# An antibody Fv against a Lentinula BRCT domain

A tryptophan on one of the target's helices is the landmark of this site. Around it lie a proline-bearing loop, a loop carrying a tyrosine and a glutamate, and, farther off, a helix lined with small and aliphatic side chains. The target is a BRCT domain-containing protein from Lentinula, possibly just one domain of it, and our binder is an antibody Fv.

Target sequence: MLFKDLKGCFSPLISASVLSCWVQNGGAIMQYEPEFFHTSCFFCAGMDDPWVKQLSEKSVTVLHASWVSRCVEKQFSCDS

Starting design: VH: QVQLQESGAEVMKPGASVKISCKATGYDFTMYEMEWMKQRPGGGLEYIGEIRLYDGSTYYNEKFKGKATFTADTSSNTAYMQLSSLTSEDSAVYYCARSWNNIDYWGQGTTLTVSS VL: DIELTQSPATLSVTPGDSVSLSCRASQSVEVVLHWYQQKSHEPPRLLIKYAKTLESGIPSRFSGSGSGTDFTLSINSVETEDFGMYFCGQNYDQPLTFGGGTKLEIK

Co-folded model of the target and the binder:
């Protein structure tokens, strides 16, 4: 599985299809809990996602959710 | 411990308004969404809408537009739902529930009885 | 709105039996479907999220399967504490919707 053993915490603005793609490729979805901050990837909808501003005040690094789609696209493109 | 404590049962007359509170403890209130649901006798669950605590935006199911209004007080970690122009159709148990991509914790429910 | 249809409406079983509950969506929700348990006089409790993922603290006798439009909640060796109502719910698309429920009762 492409995202096996990865834990992701996703902005509520991120589409259900991205979440489904993550789960179907082995990713775990984590709730926003301090105990998971050091073991989770954080994903946002963009730089103007209001959730990102609040999250950056908690010293975590965020990635754009398109990273999920690009990882699947590269793997899918390589196989076809 | 995540806890959502709703206000007590209400008995109201038709045409009145009621405000149900949902006090959150045990988590970072402003990072989450609060969902609101209605459950009538017979067990059916119906989604009313949500308030996104991180930016204050709201969504209302079309069926409840004009009926329900969501607000919140971040200083007291409390979400509110006001129901206006009550009718007997509004008699139900009302739940708040925390959400981050999915609902994970529900309040204990508030029973509303509207009788003429 | 995405309609969720649960069947059967009622299951009467003896403790120790294994059961399956069905939830069918009117259109694909991919894997964005969740299962909730509601015991008498209690709020719903999340059992399974994203079709298959068991919520922390839920016994391993519960499992979920399916994607798209057809979903199943399975209980291996029902215990007395499992009797109550079971709902599926989707948040693939707004508004969020729930199935009508399956009542699991003692035979």
């Amino acid at each position: 599985m492409l995202f096996k053993d990865l834990k992701g915490c996703f902005s509520p603005l991120i589409s259900a299809s991205v979440l489904s793609c993550w789960v179907q490729n082995g990713g775990a979805i984590m709730q926003y809990e301090p105990e998971f901050f050091h073991t989770s990837c954080f994903f946002c909808a963009g730089m103007d996602d209001p959730w990102v501003k609040q999250l950056s005040e908690k010293s975590v690094t965020v990635l754009h959710a398109s990273w999920v789609s690009r990882c699947v696209e590269k793997q899918f493109s390589c196989d076809s | 411990q995540v806890q959502l404590q709703e206000s007590g049962a209400e008995v109201m007359k038709p045409g009145a308004s009621v405000k149900i509170s949902c006090k959150a403890t045990g988590y970072d209130f402003t990072m989450y969404e609060m969902e609101w649901m209605k459950q009538r006798p017979g067990g059916g669950l119906e989604y009313i809408g949500e308030i996104r605590l991180y930016d204050g935006s709201t969504y209302y199911n079309e069926k409840f537009k004009g009926k329900a209004t969501f607000t919140a007080d971040t200083s007291s970690n409390t979400a509110y739902m006001q129901l206006s122009s009550l009718t007997s159709e509004d008699s139900a148990v009302y739940y708040c529930a925390r959400s981050w991509n999915n609902i994970d914790y529900w309040g204990q429910g508030t029973t509303l009885t509207v009788s003429s | 709105d995405i309609e969720l249809t649960q069947s059967p409406a009622t299951l009467s079983v003896t403790p120790g039996d294994s059961v399956s509950l069905s939830c069918r969506a009117s259109q694909s929700v991919e894997v964005v479907l969740h299962w909730y348990q509601q015991k008498s006089h209690e709020p719903p409790r999340l059992l399974i999220k994203y079709a298959k993922t068991l919520e922390s603290g839920i016994p391993s006798r519960f499992s979920g399967s399916g994607s798209g439009t057809d979903f199943t909640l399975s209980i291996n060796s029902v215990e007395t504490e499992d009797f109550g109502m079971y709902f599926c719910g989707q948040n693939y698309d707004q508004p969020l919707t729930f199935g009508g429920g399956t009542k699991l009762e003692i035979k």

Nothing here was measured: each complex was a prediction, and effects on binding were judged from its computed interface. A script chose the swaps, and each candidate was compared with the best design so far, the template. Binder residues carry VH or VL and are numbered sequentially along each chain; residues without a chain label are the target's.

## CDR-H3 and the helix facing VL

We begin with VH R52M/W100V and VL Y50L. VH R52 grazed L13, and VL Y50 rested on V23 and I29. VH W100 lay against C9, F10, P12, Q31, Y32 and W51 and hydrogen-bonded to the F10 backbone. Predicted affinity was about the same, so the template stayed. The methionine made no steady contact, the leucine kept both partners, and the valine held only P12 and W51. Apparently the tryptophan's broad footprint was not indispensable.

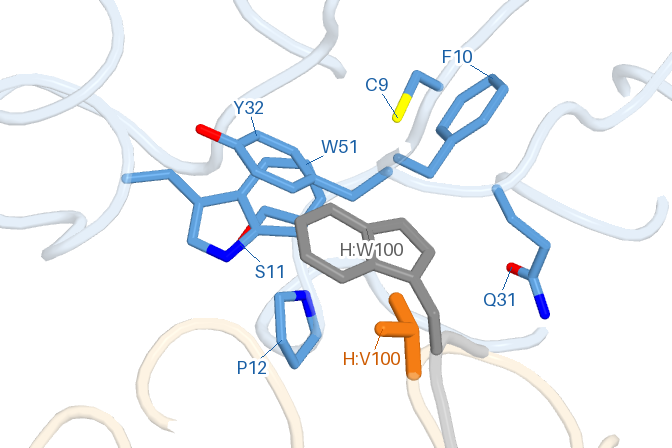
VH W100V near the target's F10, P12, Y32 and W51, with the old side chain gray, the new one orange and target residues blue. Dashes in these pictures mark polar contacts in a single prediction; a bond that most other predictions lack is treated as absent in the text.

The next candidate combined VH Y54N with VL Y50R/Y92L. These tyrosines had covered P12 and P50, V23 and I29, and A16, respectively. Predicted affinity fell sharply. No reliable pose emerged, so we can only suspect that polar side chains suited the first two greasy patches poorly.

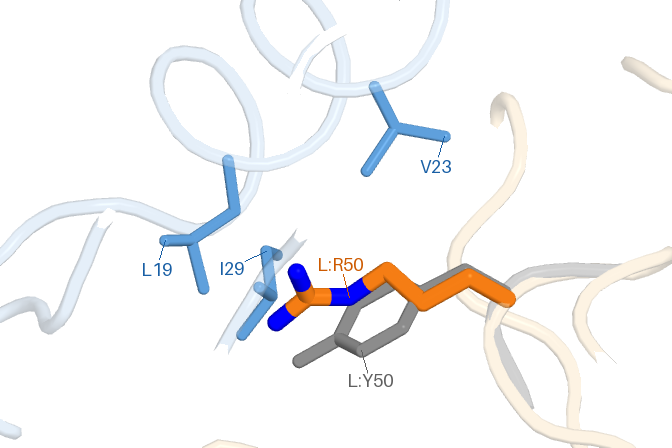
VL Y50R, laid onto the earlier design's pose, beside the target's L19, V23 and I29.

VH D28L came with VL V32F/Y50F. The aspartate had touched Y32 and formed a salt bridge with K58, VL V32 had touched A16, and VL Y50 had covered V23 and I29. The combination was computed to be unfavorable. The leucine moved to Q54, VL F32 spread over A16, L19 and S20, and VL F50 kept its partners. Hydrogen bonds to F10 and E33 vanished, however, and VH D104 came near the like-charged E33, which may have outweighed the extra packing.

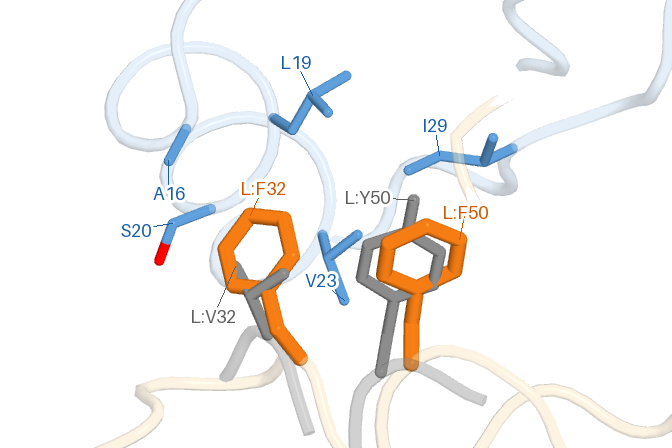
VL Y50F and V32F against the target's A16, L19, S20, V23 and I29.

Then came VH Y32R with VL V31I/Y50W. VH Y32 had packed against the target's Y32 and hydrogen-bonded to its backbone and to E33. VL V31 had met S20, V23 and Q24, next to VL Y50 on V23 and I29. Predicted affinity was lower. The arginine kept the backbone bond and paired with E33, the isoleucine kept the same neighbors, and the tryptophan added L19. The cost may have come from losing the ring packing on Y32, the K58 salt bridge or the bond from VH N101 to F10.

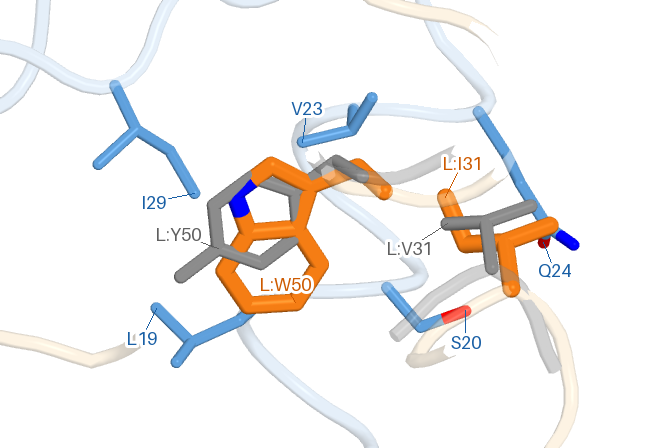
VL V31I and Y50W along the target's L19, S20, V23, Q24 and I29.

## The F10 backbone and its surroundings

VH N101 hydrogen-bonded to the F10 backbone and touched L19, while VL E30 bonded to S17 and S20. One candidate changed both, along with the tyrosine over V23 and I29, as VH N101R with VL E30D/Y50S. This was predicted to diminish binding greatly. With no trustworthy pose, we could not separate the bulky new cation from the two shortened side chains.

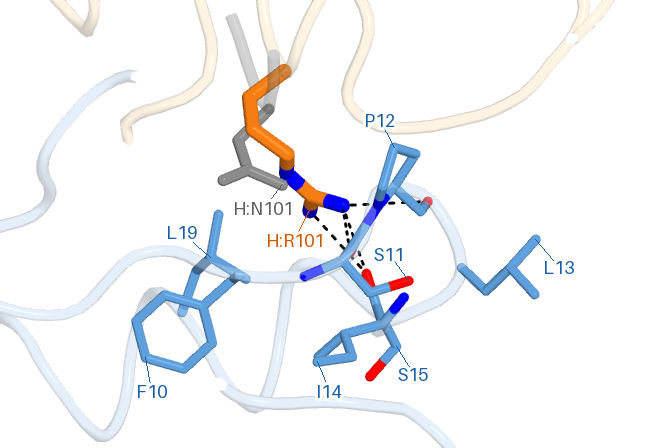
VH N101R beside the target's F10, S11, P12 and L19.

VH N101L, on its own, replaced that same F10-bonding amide with a hydrocarbon of similar size. Predicted affinity fell. The leucine packed against F10, P12 and L19 but could not supply the hydrogen bond, and the K58 salt bridge and VL E30's bond to S17 also disappeared. The likely lesson is that covering a polar backbone group did not repay the loss of its partner.

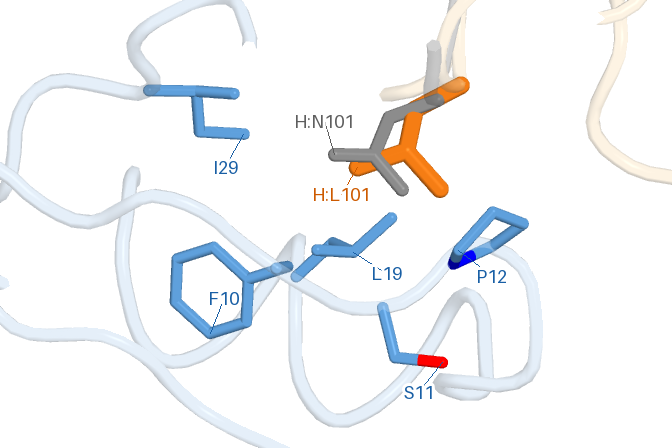
VH N101L among the target's F10, S11, P12 and L19.

In VH E33A/N102Y with VL Y92F, the old residues had modest roles: VH E33 leaned on P12, VH N102 brushed Q31, and VL Y92 sat on A16. Predicted affinity hardly moved, and the template stayed. The alanine lost contact, the new tyrosine reached I29 and Q31, and the phenylalanine only skimmed A16 and S17. That added packing may have offset the loss of the K58 salt bridge and VH N101's bond to F10.

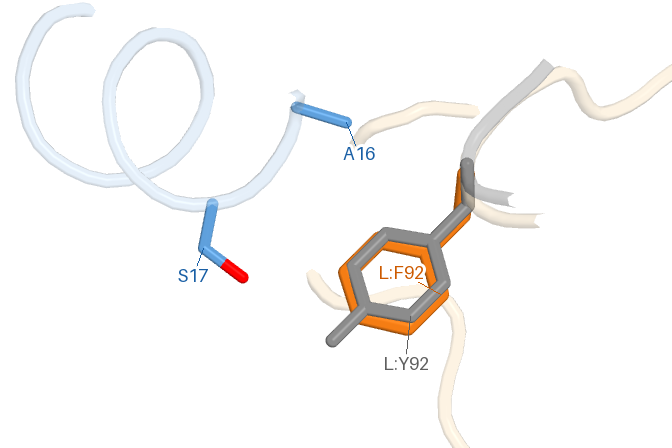
VL Y92F next to the target's A16 and S17.

VH E33L and VL E30D/Y50G altered the contacts with P12, with S17 and S20, and with V23 and I29. This set was computed to be strongly unfavorable, and its pose was too uncertain to read. Glycine would leave the hydrophobic patch uncovered, and aspartate might fall short of the serines, but neither swap was tested alone.

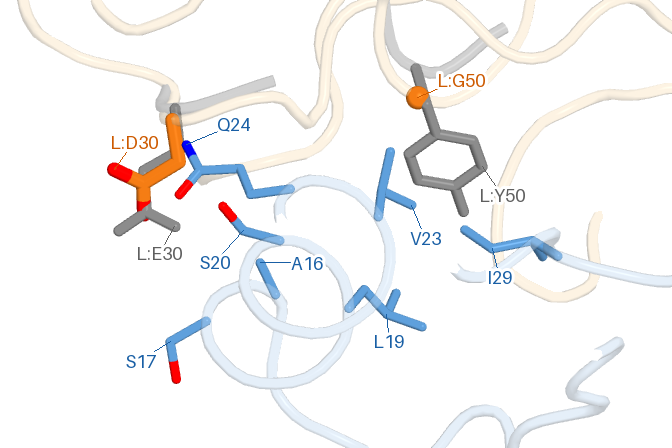
VL E30D and Y50G with the target's S17, S20, V23 and I29.

Next, VH Y32L/N101M and VL V31L changed the backbone partners of Y32 and F10 and the valine against S20, V23 and Q24. Predicted affinity was far lower. There was no dependable pose, although the result fitted the idea that VH 101 needed a small hydrogen-bonding side chain.

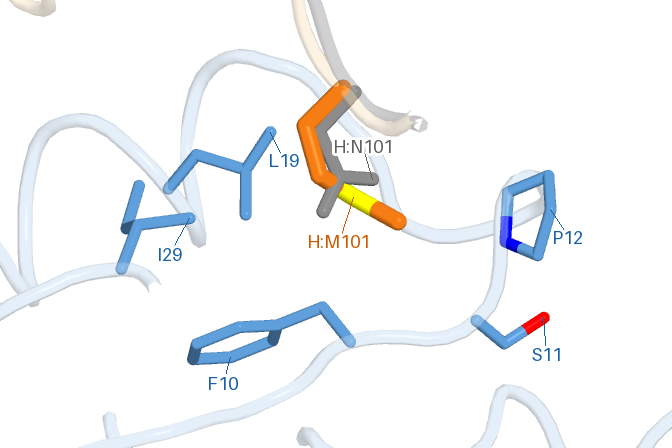
VH N101M near the target's F10, P12 and L19.

VH T30I/D104A arrived with VL Y50T. VH T30 had grazed Q54, VH D104 had bonded to Q31, and VL Y50 had spanned V23 and I29. The swaps were predicted to diminish binding. The isoleucine only brushed W51, the alanine packed on Q31, and VL T50 reached V23 but not I29. VH N102 picked up a bond to Q31, but bonds to E33 and F10 went missing. Those losses and the thinner cover at VL 50 are plausible causes.

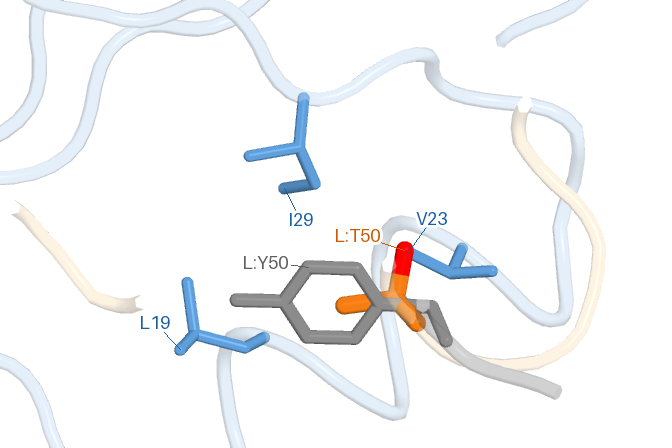
VL Y50T facing the target's L19, V23 and I29.

## Around P12, W51 and the neighboring helix

Now consider VH D28T/W100Q with VL Y92F. The aspartate had contacted Y32 and K58, the tryptophan had spread across P12, W51 and their neighbors while bonding to F10, and the tyrosine had touched A16. Predicted affinity rose, and this candidate became the template. The threonine stayed on Y32 without the salt bridge, the phenylalanine stayed on A16, and VH D104 lost its bond to Q31. The glutamine still packed against P12 and W51, while bonding to Q31 through its own backbone and to the backbone of Y32. Satisfying those polar groups may have helped, though the three swaps share the credit.

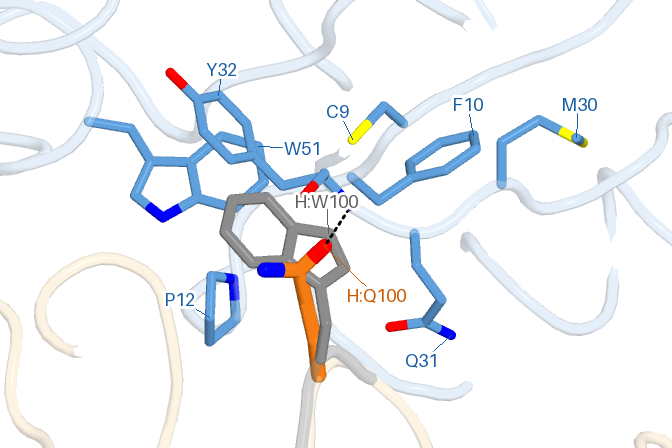
VH W100Q amid the target's F10, P12, Q31, Y32 and W51.

On that template, VH Y54V/R98H and VL E30S changed the ring over P12, L13 and P50, the salt bridge to E33, and the bonds to S17 and S20. Predicted affinity dropped steeply. No credible pose remained; shortening three contacting side chains at once probably removed too much.

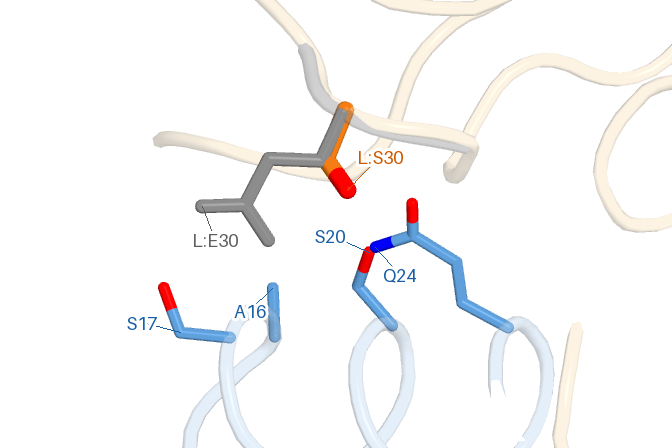
VL E30S, laid onto the earlier design's pose, near the target's S17 and S20.

VL V32I added one carbon to the valine touching A16. It was computed to be neutral and was not kept. The isoleucine met L19 and S20 instead, seemingly trading one small contact for another.

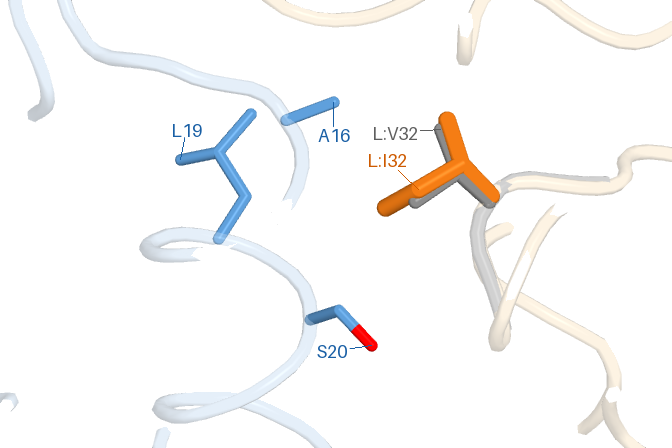
VL V32I beside the target's A16, L19 and S20.

VH Y54F removed just the hydroxyl from the ring lying on P12, L13 and P50. This single swap was predicted to boost binding, and it entered the template. The phenylalanine kept all three partners and added W51, while VH R52 settled against L13. Prolines pack well against aromatic faces, and this nonpolar patch probably had little use for a hydroxyl.

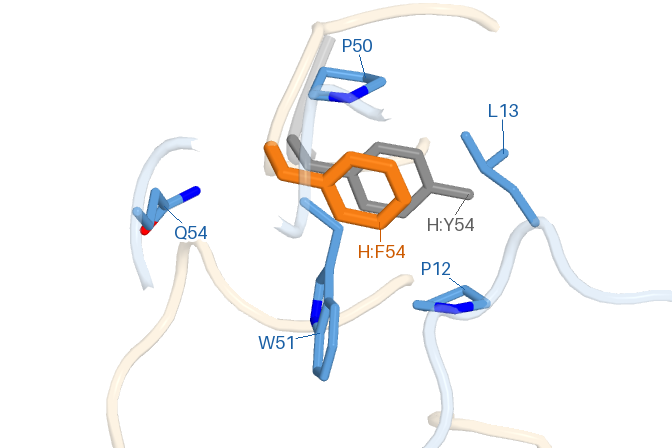
VH Y54F against the target's P12, L13, P50 and W51.

## CDR-H1 and the target's Y32 loop

The following candidate was VH Y32F/E33A/S57K. In the template, VH Y32 bonded to the target's Y32 backbone, VH E33 touched P12, and VH S57 had no steady partner. Predicted affinity was higher, and all three swaps were carried forward. The phenylalanine packed on Y32, while the alanine and lysine made no lasting contact. VH Q100 gained a bond to the F10 backbone and VH D104 regained Q31, though packing on L13, W51 and L55 thinned. The benefit may therefore have been indirect, through better seating of CDR-H3.

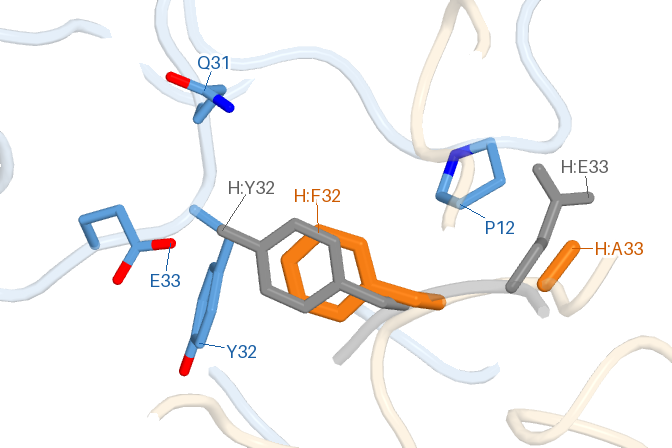
VH Y32F and E33A near the target's P12, Q31, Y32 and E33.

VH M31F/Q100W and VL D93T followed. VH M31 had packed against Y32, W51 and Q54, with a backbone bond to W51. VH Q100 had bonded to the backbones of F10, M30 and Y32, and VL D93 had no steady contact. Together they were computed to be very unfavorable. VH F31 lost W51, the tryptophan kept only the F10 bond while packing on P12, Y32 and W51, and the threonine remained out of contact. The E33 salt bridge and other packing on Y32 and P50 also went, suggesting that two larger rings crowded the site.

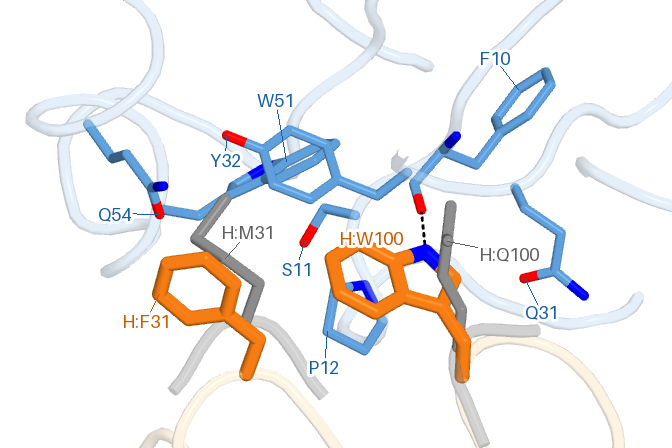
VH Q100W and M31F around the target's F10, P12, Y32, W51 and Q54.

VH N102Y, alone this time, replaced a residue with no steady contact. Predicted affinity was essentially unchanged, so the swap was left out. The tyrosine packed on Q31 and bonded to it through its backbone, and contacts with Q54 and W51 appeared. Losing P50, the M30 bond and the E33 salt bridge may have canceled those gains.

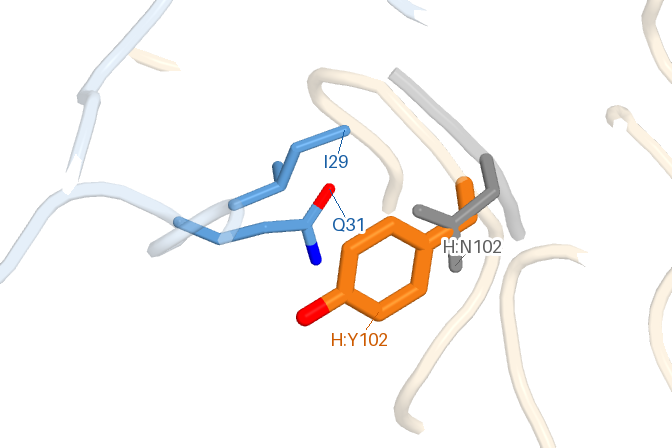
VH N102Y beside the target's I29 and Q31.

VH F32V shrank the ring that packed against Y32. Predicted affinity held level, and the template stood. The valine merely grazed P12, and VL E30 regained its bond to S17. Evidently the ring was not essential here.

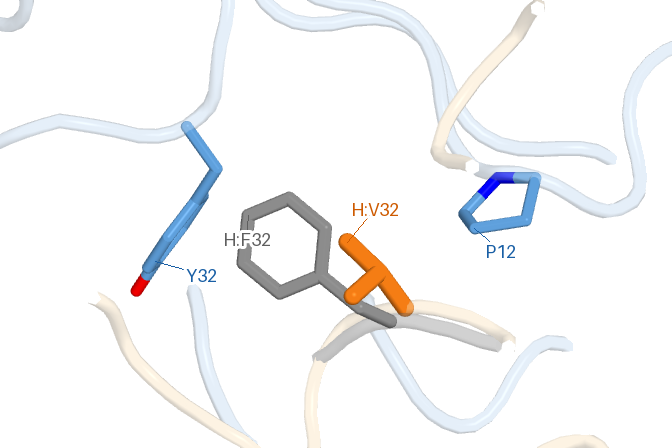
VH F32V near the target's P12 and Y32.

## What the target wants

The best design carried VH D28T/Y32F/E33A/Y54F/S57K/W100Q and VL Y92F. Its predicted affinity was far higher than at the start, and its interface was modelled with confidence.

Final design: VH: QVQLQESGAEVMKPGASVKISCKATGYTFTMFAMEWMKQRPGGGLEYIGEIRLFDGKTYYNEKFKGKATFTADTSSNTAYMQLSSLTSEDSAVYYCARSQNNIDYWGQGTTLTVSS VL: DIELTQSPATLSVTPGDSVSLSCRASQSVEVVLHWYQQKSHEPPRLLIKYAKTLESGIPSRFSGSGSGTDFTLSINSVETEDFGMYFCGQNFDQPLTFGGGTKLEIK

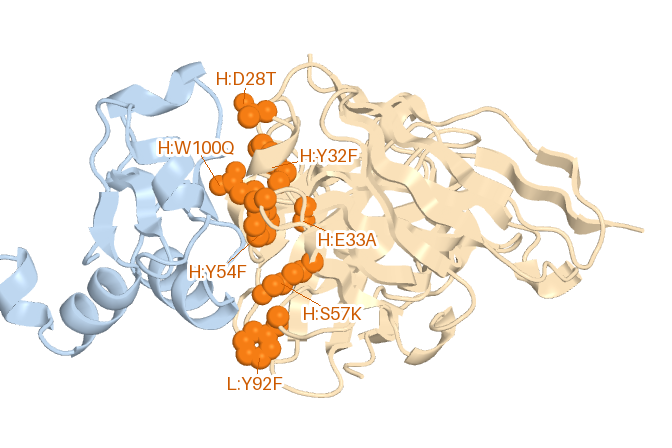
The whole final complex, with the target pale blue, the binder pale orange and side chains that differ from the start as orange spheres.

At the center, the predictions favored amides that satisfy the target's backbone: glutamine at VH 100 for F10, M30 and Y32, and asparagine at VH 101 for F10 and S11. Around them they favored nonpolar cover, with phenylalanine at VH 54 on P12, L13 and P50, and methionine at VH 31 against W51. VH R98 and D104 supplied polar partners for E33 and Q31, while VH 32 accepted phenylalanine or valine.

Along the helix, the favored arrangement kept VL E30 on S20, small branched side chains at VL 31 and 32, and tyrosine at VL 50 over L19, V23 and I29, where only the leucine candidate held level.

The predictions argued against a hydrophobic or bulky residue at VH 101. On the weaker evidence of combined swaps, they also disfavored small or charged residues at VL 50, shorter side chains at VL 30 or VH 54, and large rings at VH 31 and 100 together.